Our starting design is an 85-residue minibinder with three helices, modelled against a HAD family phosphatase from Pseudoclavibacter.

Here is the binder: MTMATIAQMFLETLPTKALKDALKDDKKELKKTKKQIKEAEKKVKKSGGSNPDEVLMLRALKIHYDRLKIKIKIAKELLEERAKQ

And here is its target: MSTPTPPEAVCWDLDGTLVDSERYWIESETALITAAGGSWSEREQRACVGAALDVMARHVIAAGVDASVPEVIRAVSAGVSRRYREQGVPWRPGVLALLTTLRDAGVPQAIVTMSHRDTAGHIAEQAPDDVFTTVVSGDQVPFGKPHPAPYETAVARLGVTASRTIAFEDSPTGIASATAAGLLTIGVPCVLDLPAADDHLVWPTLEGVTVADLQGLFRPRPPQAAPQGSGSARSSAGARLHDQATPAEDGTASPTMPHTRETDA

A model of the two together, with the target as the first chain:
């Protein structure tokens, strides 16, 4: 009877997935707009949710901020970083428990984010000890989400097999990135609805999720031991699905140039 | 969800001037990326494909190029539709 095996690793999107940080992004964007004498509606704010950073920046500019796209991205990101430090890290339900139980099970974990390394590093320091092996930040990849490079980088650093690695994401952009890199991808909606599809799973929450639930997503290895028929969780949508990577909009010429908004991935 | 669907979802939210600016920037990036692909192809050919970093970069550039083509196509279609109004 085959025994279920744990995932070889788990890769975590940051904003919207590990943490419910959309409020910080909206507040930082709004503060910049207000300081410039502009304003924007709730509808315009919602248009930025899940958007690449360049699209967010263009909305901010359209709302009255006289700055370049890279300047807006830097200013908004700095404001978000300040809010993490001053107001704390708003971990999503079930995240801290799952981080801890994955660590205790010996499963390596990574953050894969379009945020700058300073922000991602701060979040990693606030997490329980020794849960993250590596942090892949937006400034460390040639192209951002939905390009597969961020997740491919994480898989390479961890030294694991992509098809046996889980990605948690909250956005269509992030799901596309992870599936294109060949990871078993689980969407956990935060602000955006996530449609069902053949190439990823959608779970409503991580509250109560166990390592055994994650083990059940992979085919059992042949004998010596097999898992107790965990087939109810098996589906073509959740199995080892792959999506072909789409080129990310990231340029390698400027750290702020990829107009990819990480918080929405 | 396809890359085209993702691009449509977000580009359609931009005001017309912002969409025109995005299109202009993406066209510039497309030309830059095409040149980078040619240079990367020369490197891979010279090494006979023996340098994994060169092979991976070439693949990454081609993916980036294809996404830019999708974004440009969608931005043009959106602008054409808005011009009919």

None of these binders has been made or tested, so every structure and outcome is a prediction.

The binder's first helix lies across target Pro172, Gly50 and Ala51. The following loop and second helix meet the target helix carrying Arg58 and His59, while the third helix covers target Phe143 and Pro146 through Pro148. This design is our running best until a variant beats it.

Applied to this binder, Ala18Gln with Glu29Trp is predicted to be severely detrimental to binding. Both sit in the second helix, where Ala18 only grazes target Arg58 and Glu29 has no lasting partner. The variant cannot be placed reliably on the target, and those sparse contacts don't explain why.

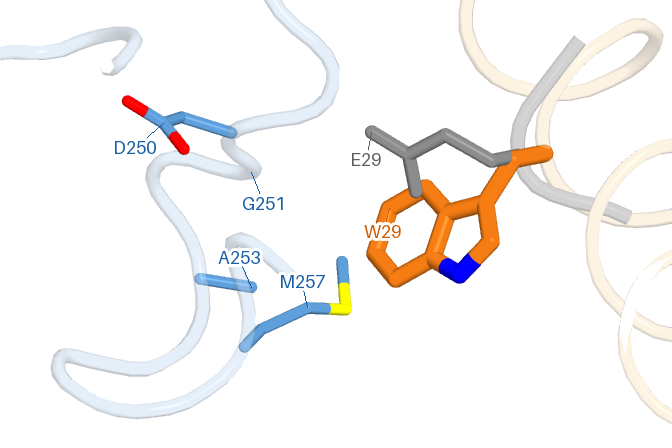
Glu29Trp is overlaid on the earlier pose near target Asp250 and Met257, with the old side chain gray, the new one orange and the target blue. In every panel, a dashed line is a polar contact in that particular model; the description keeps to bonds found in a majority of the models.

With Ile63Tyr and His64Arg, in the third helix, the design is expected to bind far worse. Tyr63 keeps target His147 but trades Pro148 for Phe143, and Arg64 gives up the histidine's contacts with target Phe143 and Glu249. The binder shifts, losing its backbone hydrogen bond from Ala60 to target His147. Perhaps this patch cannot accommodate both larger side chains.

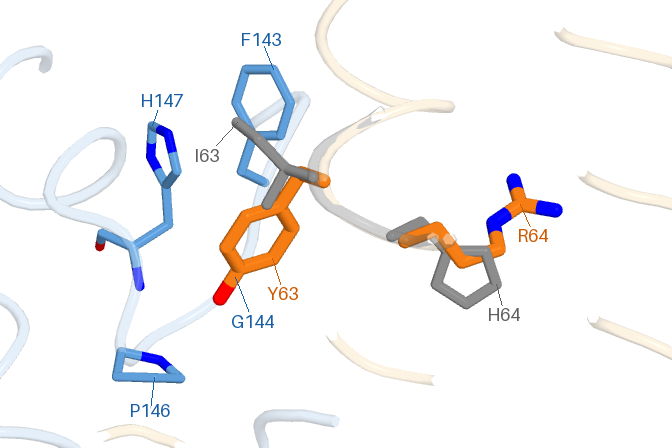
Ile63Tyr and His64Arg appear by target Phe143 and His147, with the old binder overlaid on the new pose.

Next come Ile6Thr, Arg59Lys and Arg67Lys. The computed verdict: a badly impaired binder. The original residues touch target Pro172, form a salt bridge with Glu152 and lean on Pro146, respectively. Afterwards no dependable pose emerges. The lysines preserve charge, but three contacts change together, so we can't assign blame.

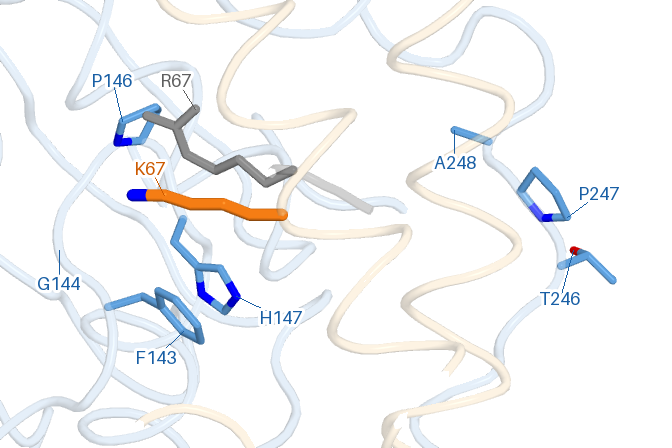
Arg67Lys is shown near target Phe143, Pro146 and His147.

The short version for Ala60Arg with Ile63Leu: much worse predicted binding. Binder Ala60 sits against target Phe143, and Ile63 against His147 and Pro148. The variant finds no convincing placement. A long, charged side chain may suit these rings poorly, or leucine's different branching may spoil the fit.

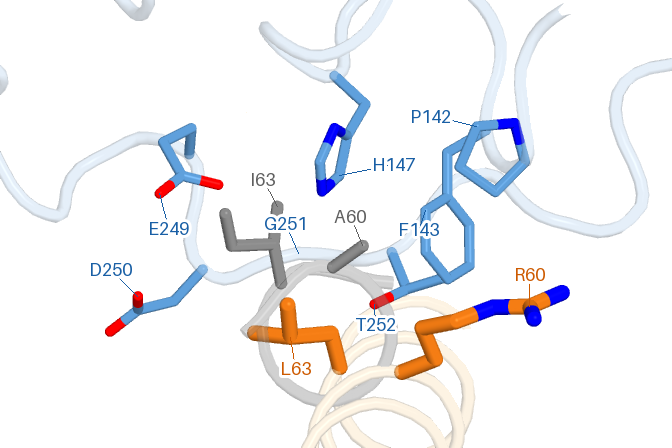
Ala60Arg and Ile63Leu are drawn with target Pro142, Phe143 and His147.

Phe10Trp with Leu14Ile on this target: a large modelled impairment. In the first helix, Phe10 lies over target Gly50 and Ala51, while Leu14, in the loop, meets target Val55, Arg58 and His59. With both swaps, the binder's position becomes uncertain. Tryptophan may be too bulky so near the target's backbone.

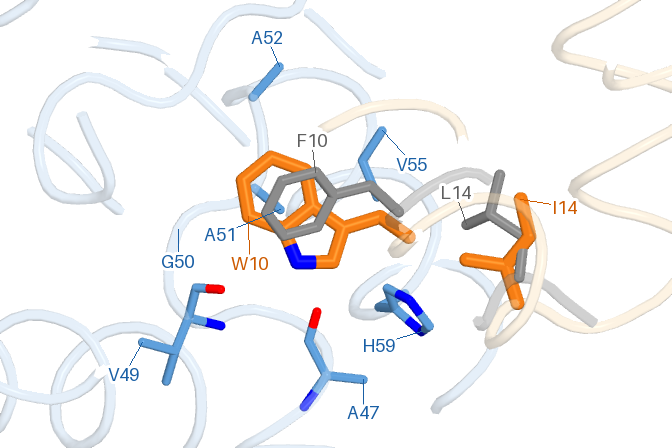
Phe10Trp and Leu14Ile are overlaid on the earlier pose beside target Gly50, Ala51 and Val55.

Introducing His64Arg and Lys71His into the third helix is predicted to harm binding. This time Arg64 keeps target Phe143, though Glu249 is lost, and His71 lacks the lysine's faint contact with target Asp54. Both variants carrying Arg64 fare poorly, which casts suspicion on it, although neither tests it alone.

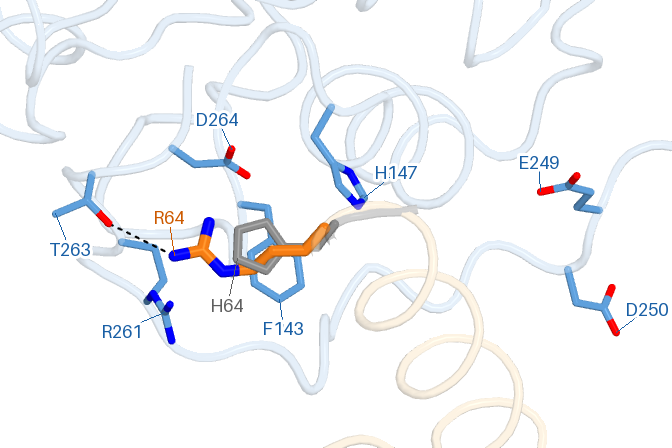
His64Arg appears with target Phe143, His147 and Glu249.

For the Thr13His and Lys62Phe variant, the modelled interface binds worse. Binder Thr13 touches target Ala47 and hydrogen-bonds to His59, and histidine keeps only the first contact. Position 62 has no regular partner either way. The missing bond may matter, as may a shift that takes binder Arg67 off target Pro146.

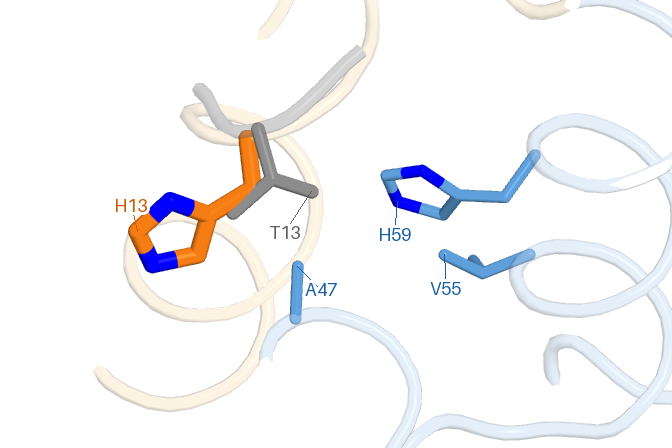
Thr13His is shown among target Ala47, Val55 and His59.

Now take Met3Tyr with Phe10Gln, both in the first helix. The predicted verdict: an improved binder. Tyr3 rests on target Pro146, as methionine does. Gln10 leaves target Gly50, touches Ala51 and Val55, and hydrogen-bonds to Thr173 and the backbone of Ala52. Its amide plausibly helps by reaching polar groups that phenylalanine cannot satisfy.

The pose also shifts. Binder Met1 gains a backbone hydrogen bond to target Asp199, binder Arg67 exchanges packing against target Pro146 for a bond to its backbone, and binder Met9 leaves target Pro172. Both swaps go into the running best.

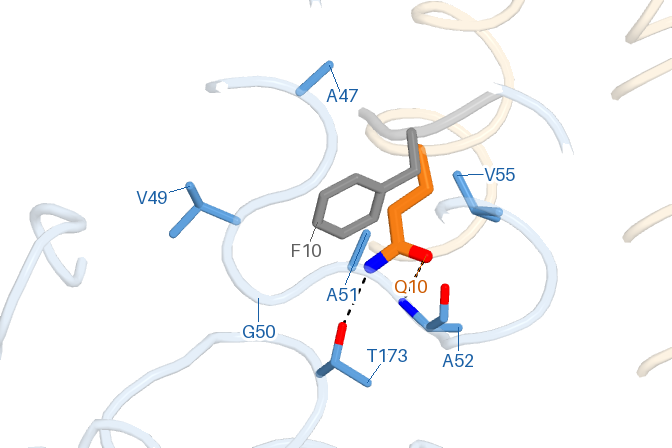
Phe10Gln is drawn with target Ala51, Ala52, Val55 and Thr173.

In short, Ala22Gln with Ala60Phe gives worse predicted binding. Yet Gln22 adds hydrogen bonds to target Asp54 and Arg58, and Phe60 extends from target Phe143 across Pro142, His147, Ala149 and Glu152. One possible cost is that the shifted pose brings binder Asp26 near target Asp54, putting two negative charges together.

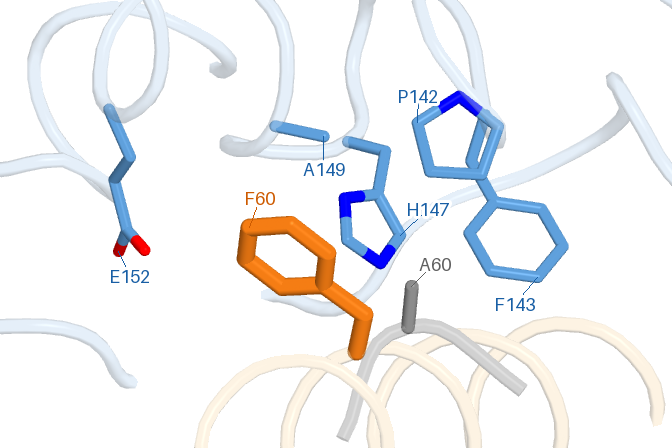
Ala60Phe appears with target Pro142, Phe143, His147 and Glu152.

Tyr3Met, Gln10Phe and Ala60Tyr together: a computed improvement, and our new running best. The first two swaps restore the starting residues. Met3 has no firm contact in this model, Phe10 returns to target Gly50 and Ala51, and the hydrogen bonds gained at binder positions 1, 10 and 67 disappear.

What remains is the starting design plus Ala60Tyr, so that swap earns the credit for the gain over the start. Tyrosine keeps alanine's backbone bond to target His147, covers the same broad patch as Phe60, and adds a hydrogen bond to Glu152. A ring tipped with a hydroxyl seems well suited to a surface of rings edged by an acid. We can't credit the hydroxyl alone, because the Phe60 variant differs elsewhere too.

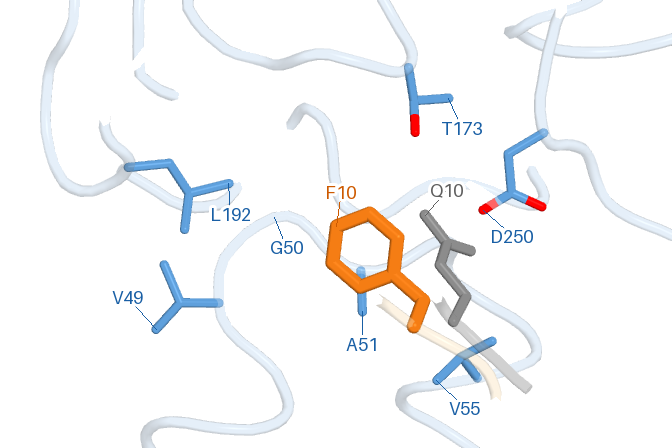
Gln10Phe is shown beside target Gly50, Ala51 and Val55.

Applied to this new running best, Met1Ile, Glu29Arg and Leu61Arg are predicted to be neutral for binding. At the binder's tip, Ile1 keeps target Pro172 and trades Pro195 for Ile175 and His200. Arg29 gains a salt bridge with target Asp264, and Arg61 lies against target Phe143 as leucine does, presumably using its hydrocarbon stem. With no net gain, we leave these swaps behind.

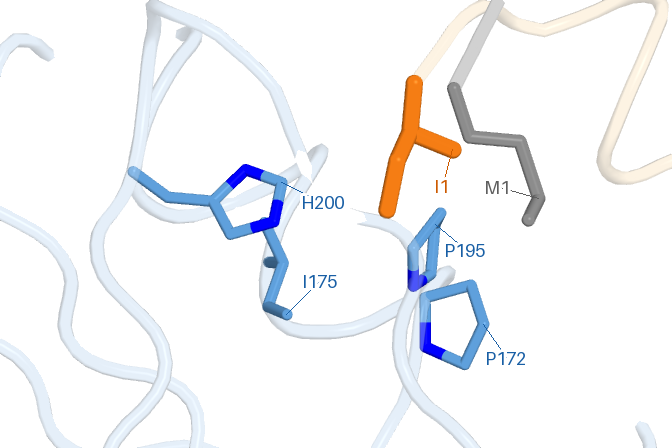
Met1Ile is drawn among target Pro172, Ile175, Pro195 and His200.

With Ala18Leu and Asp25Leu in the second helix, we get a design computed to bind far worse. Neither leucine engages the target, so Asp25's salt bridge with target Arg58 goes, along with Ala18's glancing contact. Binder Leu14 also slips off target Arg58 and His59, and binder Thr13 off target Ala47. The charge pair may hold this whole side in place, and new contacts from binder Met1 and Ile6 don't compensate.

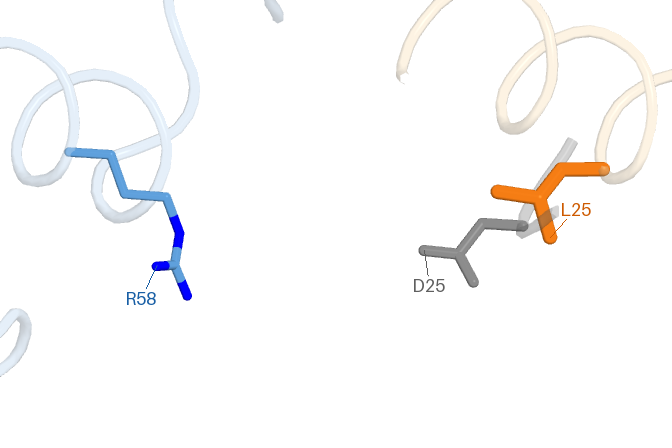
Asp25Leu appears with target Arg58.

Consider His64Gln with Lys71Gly. The modelled verdict: an equivalent binder, so the running best stands. Glutamine preserves histidine's contact with target Phe143. Glycine removes the salt bridge that Lys71 now makes with target Asp54, suggesting that this particular pair is dispensable.

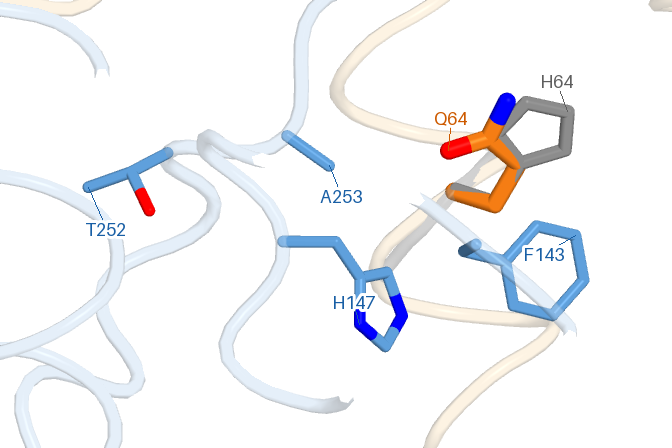
His64Gln is shown near target Phe143 and His147.

The short version for Ile6Val with Arg67Tyr: better predicted binding. The smaller Val6 keeps target Pro172 and adds Thr173. Tyr67 stays on target Pro146 while dropping arginine's contact with Asp250, and aromatic rings often sit well against proline. As the pose adjusts, binder Met1 gains target Ala176 and a backbone hydrogen bond to Asp199, while binder Lys71 loses its salt bridge. Either swap could be responsible, and we carry both forward.

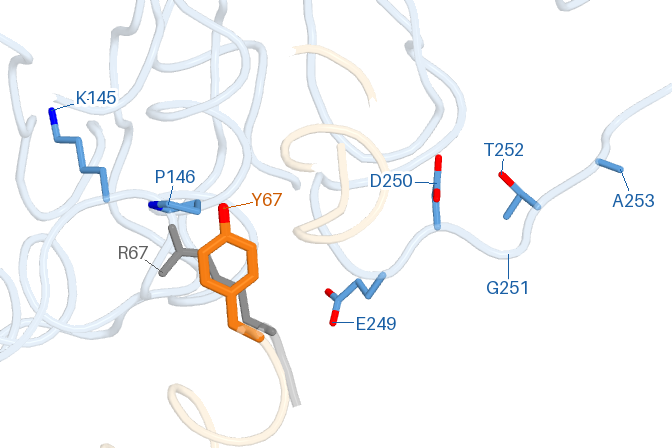
Arg67Tyr is drawn with target Lys145, Pro146 and Asp250.

Phe10Leu with Arg59Ile on this target: a predicted wash. Leu10 holds target Ala51 and Val55 but loses Gly50, and Ile59 exchanges the salt bridge with target Glu152 for contact with His242. Binder Thr13 and Pro15 also leave target Ala47 and Ala62. The contacts don't explain why these losses cost so little. Neither swap is kept.

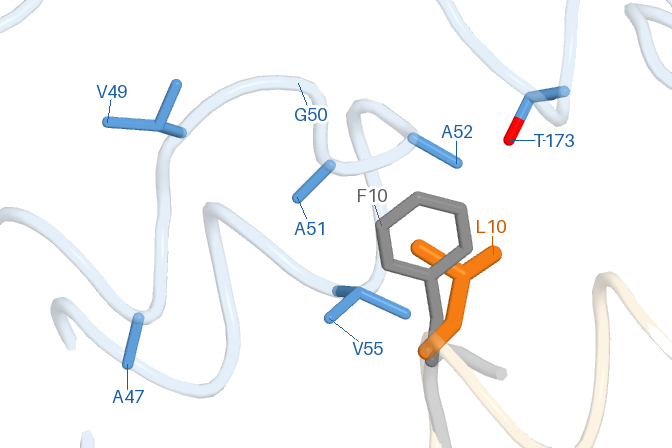
Phe10Leu appears beside target Gly50, Ala51 and Val55.

Making the swaps Phe10Tyr and Leu14Ile is expected to leave binding about the same, and the running best is unchanged. Tyr10 retains phenylalanine's contacts and hydrogen-bonds to the backbone of target Val49 and Gly50. Position 14 moves from target Arg58 and His59 to Val55, and binder Lys71 regains target Asp54. Gains and losses may cancel. Since Ile14 is tolerated here, Trp10 looks the likelier problem in the earlier pairing, though the surrounding design differs.

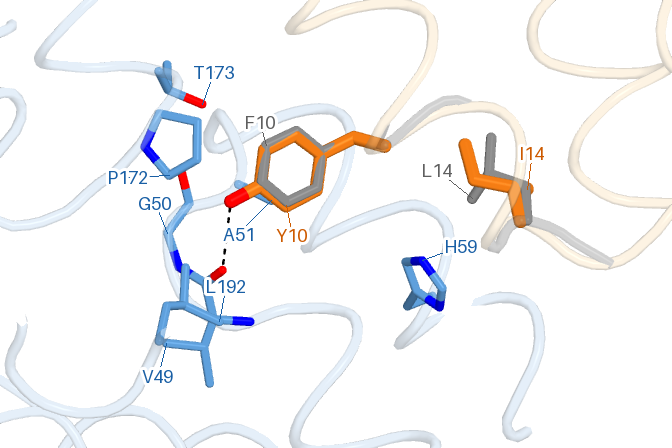
Phe10Tyr and Leu14Ile are shown with target Val49, Gly50, Ala51 and His59.

The best design overall therefore carries Ile6Val, Ala60Tyr and Arg67Tyr. It is predicted to bind far better than the start, and its interface is modelled with confidence.

Here is its sequence: MTMATVAQMFLETLPTKALKDALKDDKKELKKTKKQIKEAEKKVKKSGGSNPDEVLMLRYLKIHYDYLKIKIKIAKELLEERAKQ

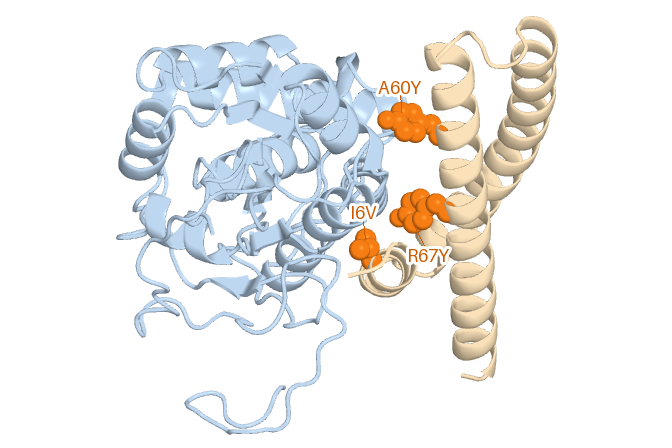
The whole final complex shows the target in pale blue and the binder in pale orange, with side chains that differ from the start as orange spheres.

So what does this target want? Most clearly, the predictions favor tyrosine at binder position 60, spread over target Pro142, Phe143 and His147 and hydrogen-bonded to Glu152. They also favor the pairing of a compact Val6 against target Pro172 with an aromatic Tyr67 against target Pro146. Around these, they favor keeping an acid at 25 for target Arg58, threonine at 13 for target His59, and isoleucine at 63 for target His147 and Pro148.

Other binder positions look more flexible. In the combinations tried, position 10 accepts phenylalanine, tyrosine, leucine or glutamine, position 14 leucine or isoleucine, and position 64 histidine or glutamine. The warnings all come from combined swaps, but the predictions lean against tryptophan at 10, arginine at 60 or 64, leucine in place of the acid at 25, and a pose that pushes a negative charge toward target Asp54.